Researcher: How does this 77-residue minibinder sit on its target, a type II toxin-antitoxin system MqsR family toxin from Xanthomonadales?

Target: MVTQPPERKADADYSLTRVHELANRESVHYAGTRVQVDVANLGYGLEEICACLSSLRPTDFSHAERYTPRGPWHDVYKLAWGLPGRAPDDLYVKFRMDDDVLVIELCSFHQHR

Starting binder: RRLSPEERERARRFSDRISEQVLQLFPRAGLRIDPDSPLYRLFEEFFDSLERHRGDPEAVRAIAERYAEIFREALAA

Modelled complex:
Amino acid sequence: MVTQPPERKADADYSLTRVHELANRESVHYAGTRVQVDVANLGYGLEEICACLSSLRPTDFSHAERYTPRGPWHDVYKLAWGLPGRAPDDLYVKFRMDDDVLVIELCSFHQHR
Amino acid sequence: RRLSPEERERARRFSDRISEQVLQLFPRAGLRIDPDSPLYRLFEEFFDSLERHRGDPEAVRAIAERYAEIFREALAA
């Protein structure tokens, strides 16, 4: 069975101004178990995730993707980021925003090799 | 009964913070949670249990305390 790739677009679906605002208020939720474990394996917690999201720049943007027609877009960022005194991680960061843009739903946060 | 959107968000934030505290036990001991290990499957079971009870803060706290004891014992051995 051949799985089809997600639909992609070259423009971010979510405003970085809004991403920064929500991250600064710690309005970030894990979308599932895998992302929570990936974050923990990096030695990070919500504070680090919020700091990373607050640092996102347009030049870090990779693409947006969605998995079903008319489904929510997910913005993907790729960047080198880390805490002071620690070598940066090459990160793959994917998220969406739901319902009136009140919270960031973090879908991926892991090393990108 | 049915939780308001605000109550659902508060419950999710609470369970995320608790699960994060439990997850941090292993990196602080210098151990990595391998997705292919029995330990990861135990974490999956823990998170699934939290998700099923996320509207009940007392249940979430009790589940987290039980699993935290299991994980601490594993680390002490």

Modeller: Its first helix runs past target E26, H29, Y30, Q36 and L46, a loop reaches target N41, and its second helix rests on target T33, R34 and V37. Every structure and outcome here is computed, not measured. Each variant is built on and compared with the parent sequence, the best design so far.

Researcher: In the first helix, R17 forms a salt bridge with target E26. Does R17H reduce predicted affinity?

Modeller: Yes, it seems to fall, and no reliable pose emerges. Histidine, shorter and mostly neutral, probably cannot keep that bridge.

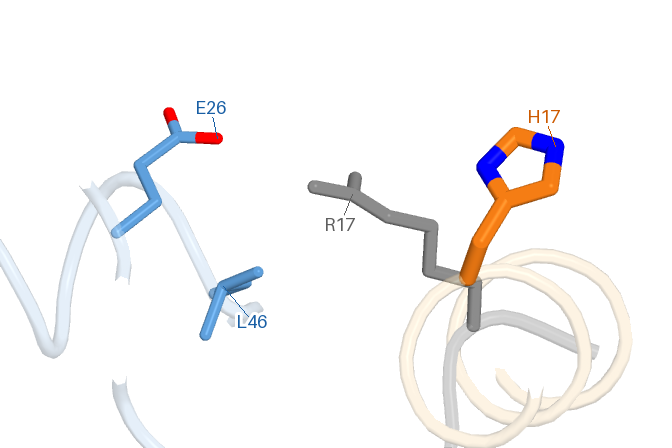
R17H near target E26 and L46, with the old side chain gray, the new orange and target residues blue. Dashes in these pictures mark polar contacts in a single prediction; the text counts only contacts that most of the models share.

Researcher: First-helix E20 packs on target G45 and L46 and hydrogen-bonds to L46's backbone. Loop residue I33 touches target V37 and bonds through its backbone to target N41. Does E20P/I33E gain or lose?

Modeller: It loses predicted affinity, with placement uncertain. Proline may disrupt the helix, or glutamate may suit valine poorly.

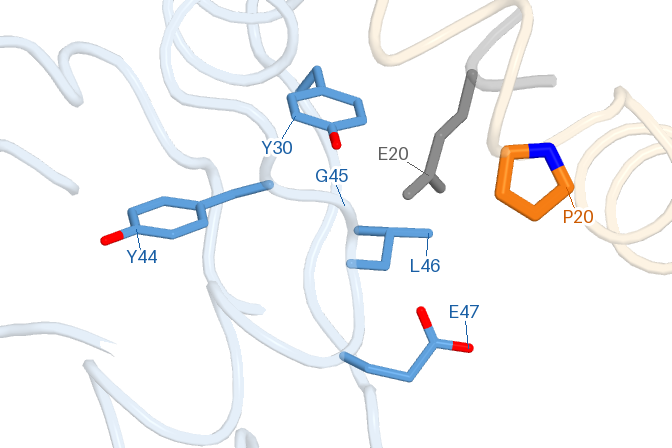
E20P, laid onto the earlier pose, with target Y30, G45 and L46.

Researcher: First-helix D16 lies against target Y30, and loop residue R32 against target N41. How would you rate D16E/R32G?

Modeller: Negative for predicted affinity, most likely. The pose is unsettled, and neither edit can be singled out.

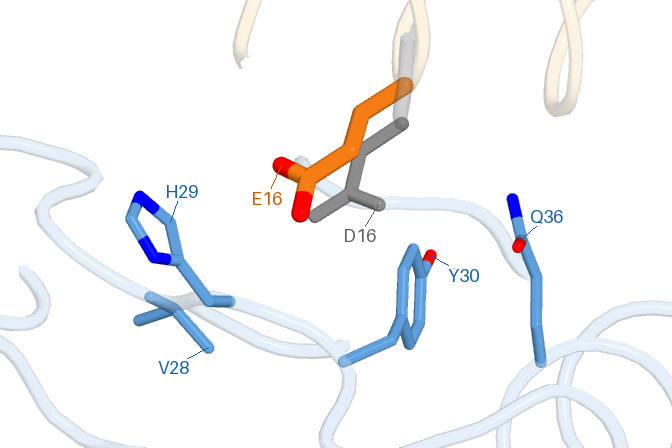
D16E beside target V28, H29, Y30 and Q36.

Researcher: Does E20A, at the contact with target G45 and L46, weaken predicted binding?

Modeller: Yes, it seems to, leaving no dependable pose. Alanine cannot accept the backbone's hydrogen bond, which may anchor this helix.

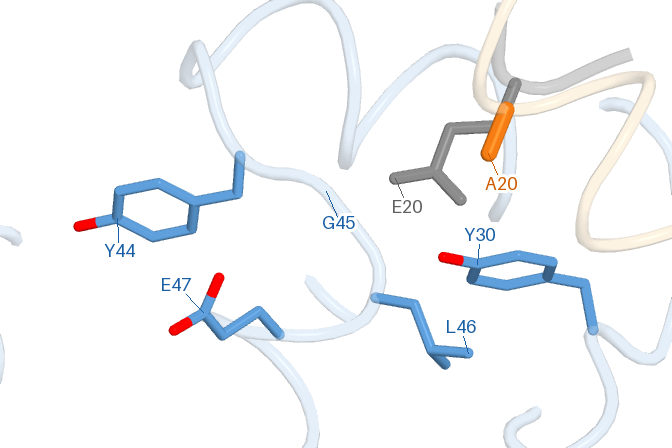
E20A beside target Y30, G45 and L46.

Researcher: Is R32K, next to target N41, a gain or a loss?

Modeller: Neither, in the predictions. Lysine, similarly long and positive, keeps that contact, and binder R8 gains a salt bridge with target D100. The parent sequence stays.

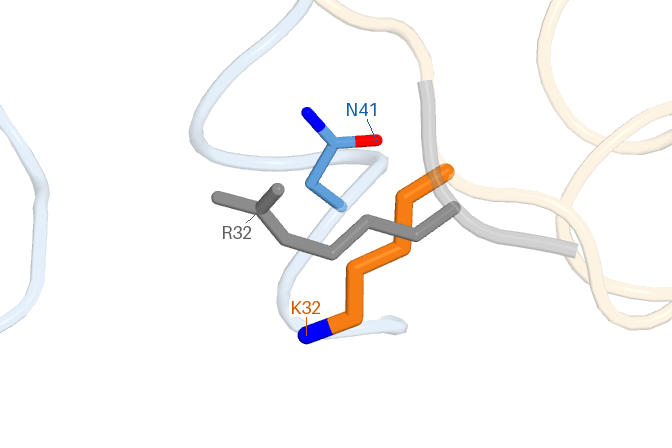
R32K beside target N41.

Researcher: Rate R17K/E20K, which changes the partners of target E26 and L46.

Modeller: Probably negative for computed affinity, with no trustworthy pose. R17K keeps its charge, whereas E20K removes a hydrogen-bond acceptor, so I suspect the latter without being able to separate them.

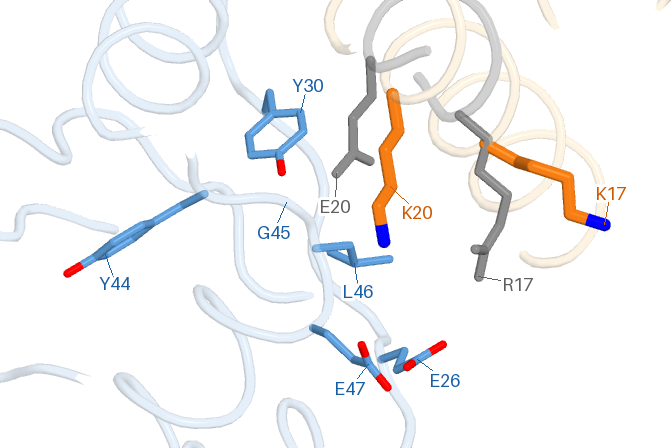
R17K/E20K with target E26, Y30, G45 and L46.

Researcher: In the first helix, E9 grazes target H29, L102 and V103, while R12 packs on H29 and pairs with target E105. Does E9Y/R12V lower predicted affinity?

Modeller: No, it seems steady, so the parent sequence stays. Y9 bonds to target R25's backbone and touches target S27, while V12 keeps H29 but loses the salt bridge. Gains and losses may cancel.

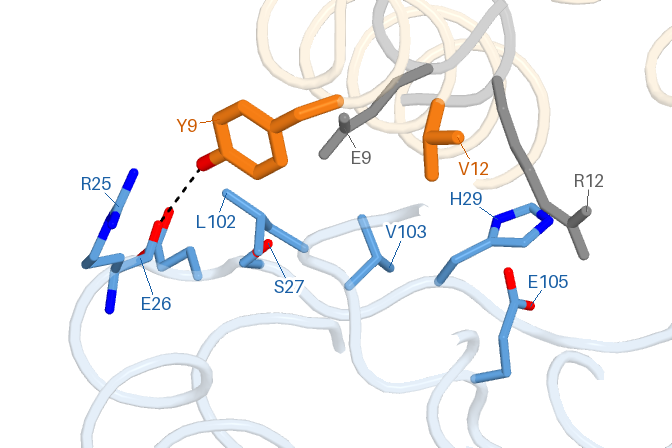
E9Y/R12V with target R25, S27, H29 and E105.

Researcher: Does R32N, at the contact with target N41, gain or lose?

Modeller: It loses predicted affinity. With the pose in doubt, no contacts explain why.

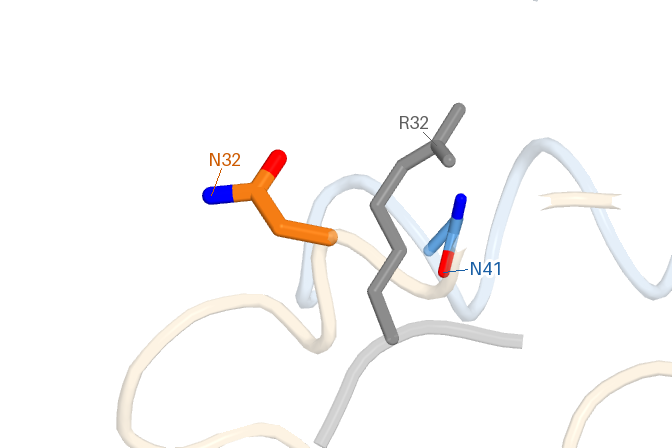
R32N beside target N41.

Researcher: D16 touches target Y30, and third-helix E73 has no lasting contact. Your rating for D16Q/E73A?

Modeller: Positive for predicted affinity, most likely, and it becomes the parent sequence. Q16 bonds to the backbones of target V28 and Y30 and packs on H29 and Y30. Unlike aspartate or glutamate, its amide can donate hydrogen bonds. A73 stays clear of the target, so Q16 is the likelier cause, though it is not tested alone.

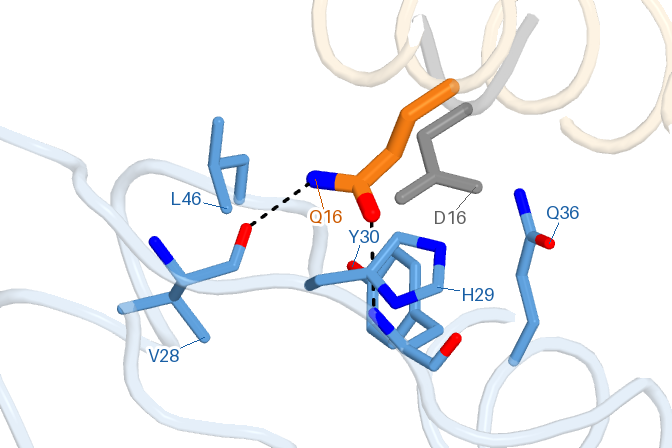
D16Q with target V28, H29 and Y30.

Researcher: Loop residue P27 rests on target A40, and second-helix F43 brushes target T33. Does P27L/F43S reduce predicted affinity?

Modeller: Yes, sharply, and no convincing pose remains. Losing a rigid proline or a bulky aromatic could unsettle the binder's own shape.

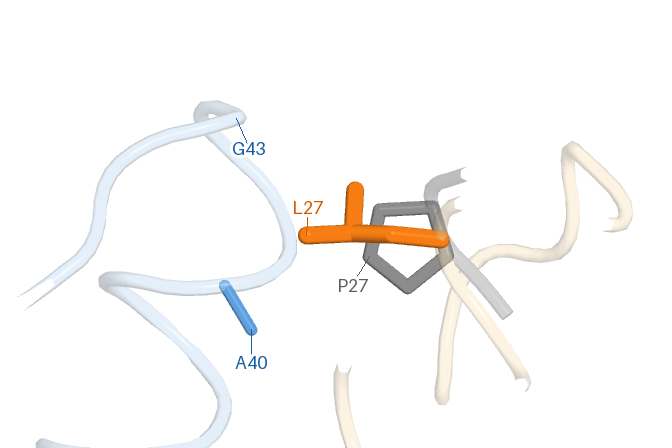
P27L near target A40 and G43.

Researcher: In the loop, R32 touches target N41 and P35 touches target R34. Gain or loss for R32Y/P35S?

Modeller: A predicted loss. Y32 keeps N41, but S35 hardly reaches R34, and binder L23 and Q24 lose contacts with target V37 and Y44. Serine may loosen the loop, though either edit could be responsible.

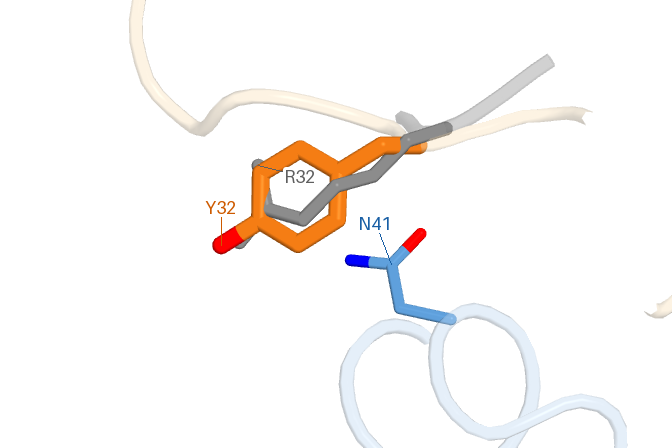
R32Y beside target N41.

Researcher: E9 now only skims target S27 and V103. Rate E9N.

Modeller: Likely positive for modelled affinity, and it is carried forward. N9 packs on target H29 and binder R17 regains its bridge to target E26, although binder L23, Q24 and P27 shed contacts. A shorter, neutral side chain may fit better here.

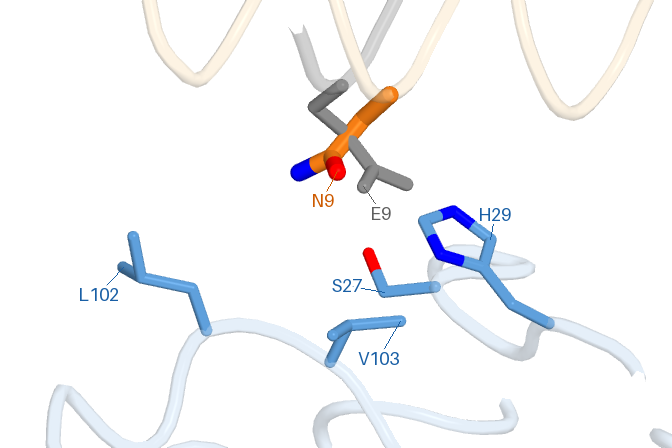
E9N with target S27, H29, L102 and V103.

Researcher: R12 packs on and hydrogen-bonds to target H29, and pairs with target E105. Does R12V alone reduce predicted affinity?

Modeller: No, it seems to rise, giving a new parent sequence. V12 still packs on H29, and binder N9 now hydrogen-bonds to that histidine. The salt bridge appears dispensable. The earlier tie with V12 involved different neighbours, Y9 and D16.

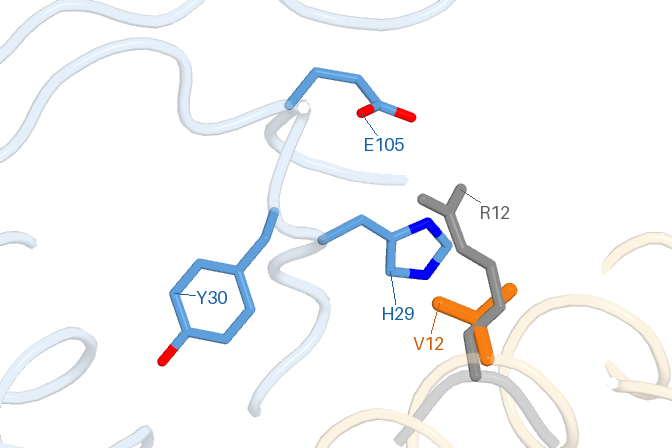
R12V with target H29, Y30 and E105.

Researcher: V12 sits on target H29, and P35 on target R34. Does V12F/P35E gain or lose?

Modeller: It loses heavily in predicted affinity and has no credible pose. Phenylalanine might crowd H29, or the loop might need its proline.

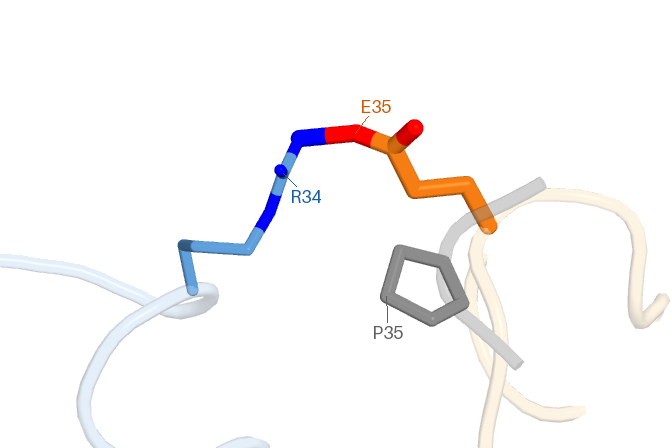
P35E beside target R34.

Researcher: Second-helix E44 packs on target T33. How does E44H rate?

Modeller: Negative for predicted affinity, most likely. H44 still touches T33, while binder N9 loses its bond to target H29. The local contacts offer little explanation.

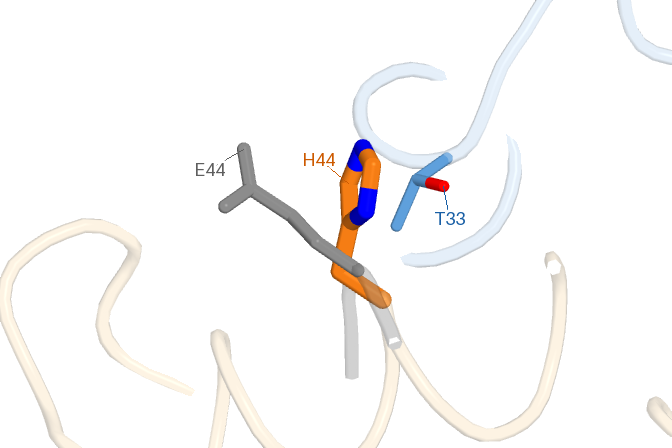
E44H beside target T33.

Researcher: First-helix R13 lies against target E26, and P27 now just grazes target A40. Does R13Y/P27E weaken predicted binding?

Modeller: Yes, it appears to. Y13 hydrogen-bonds to E26 and binder R17 and F43 add packing, but E27 makes no steady contact. Losing a positive charge near E26, or the proline, may outweigh those additions.

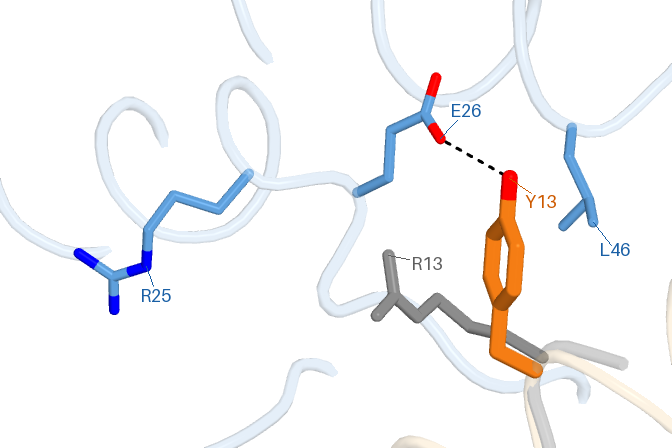
R13Y with target R25, E26 and L46.

Researcher: First-helix S19 hydrogen-bonds to target Q36. Is S19T a gain or a loss?

Modeller: A large predicted loss, with no reliable placement. Threonine keeps the hydroxyl, so its extra methyl may crowd a tight spot or strain the helix.

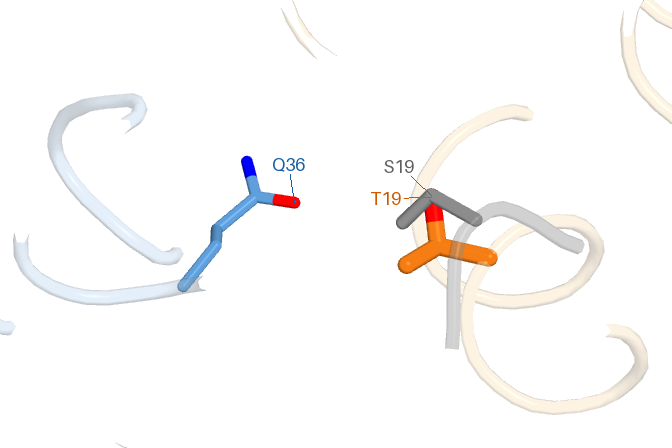
S19T beside target Q36.

Researcher: At opposite ends of the first helix, P5 packs on target L102 and Q24 barely reaches target Y44. Rate P5I/Q24G.

Modeller: Probably positive for computed affinity, and both edits are kept. I5 packs on target V101, while G24 has no steady contact. Binder N9 trades its hydrogen bond to target H29 for packing there and a bond to V101's backbone. Isoleucine plausibly suits this hydrophobic patch, but the credit cannot be divided.

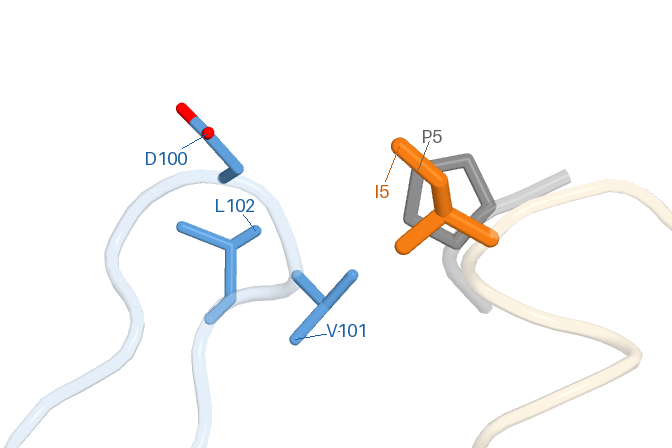
P5I with target D100, V101 and L102.

Researcher: Does R32P, at the loop's contact with target N41, reduce predicted affinity?

Modeller: No, it seems to increase, and the edit stays. P32 only brushes target V37. Binder I5 shifts to target L102 and binder R8 engages target D100 and V101, while binder N9 and Q16 each lose a contact. Proline may shape the loop in a way the other replacements do not.

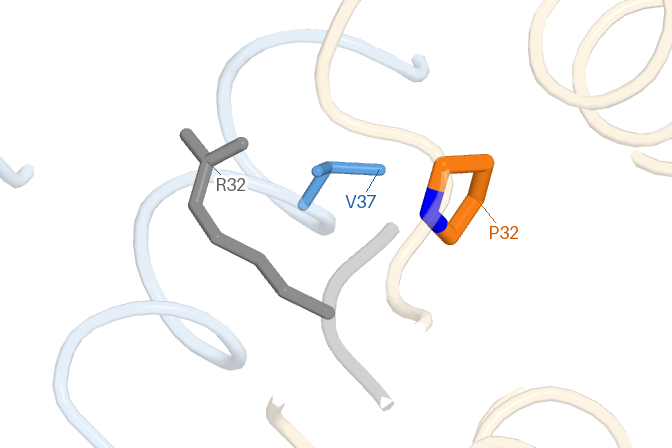
R32P near target V37, with the old binder laid onto the new pose.

Researcher: Which design is best overall?

Modeller: That last variant, P5I/E9N/R12V/D16Q/Q24G/R32P/E73A. It is predicted to bind far better than the start, with a confidently modelled interface.

Final binder: RRLSIEERNRAVRFSQRISEQVLGLFPRAGLPIDPDSPLYRLFEEFFDSLERHRGDPEAVRAIAERYAEIFRAALAA

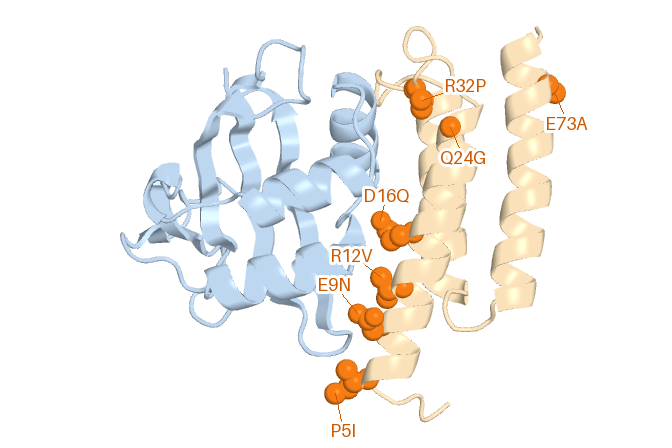
The final complex, target pale blue and binder pale orange, with changed side chains as orange spheres.

Researcher: What does this target want from a binder?

Modeller: Along the first helix, the predictions favor hydrophobic I5 by target L102, neutral N9 bonding to target S27 and the V101 and L102 backbones, compact V12 on target H29, and Q16 against target H29 and Y30. They favor keeping R17, small S19 for target Q36, and E20 to accept a hydrogen bond from target L46's backbone.

Further along, binder L23, L31 and I33 supply hydrophobic packing around target V37, A40 and N41, with proline preferred at binder position 32. Binder Y40, F43 and F47 gather aromatic rings around target T33, alongside binder E44.

The predictions disfavor S19T most strongly among single edits, and also R17H, E20A, R32N and E44H. Every variant replacing binder P27 or P35 fares worse too, though always with a second edit, so keeping those prolines is a more tentative preference.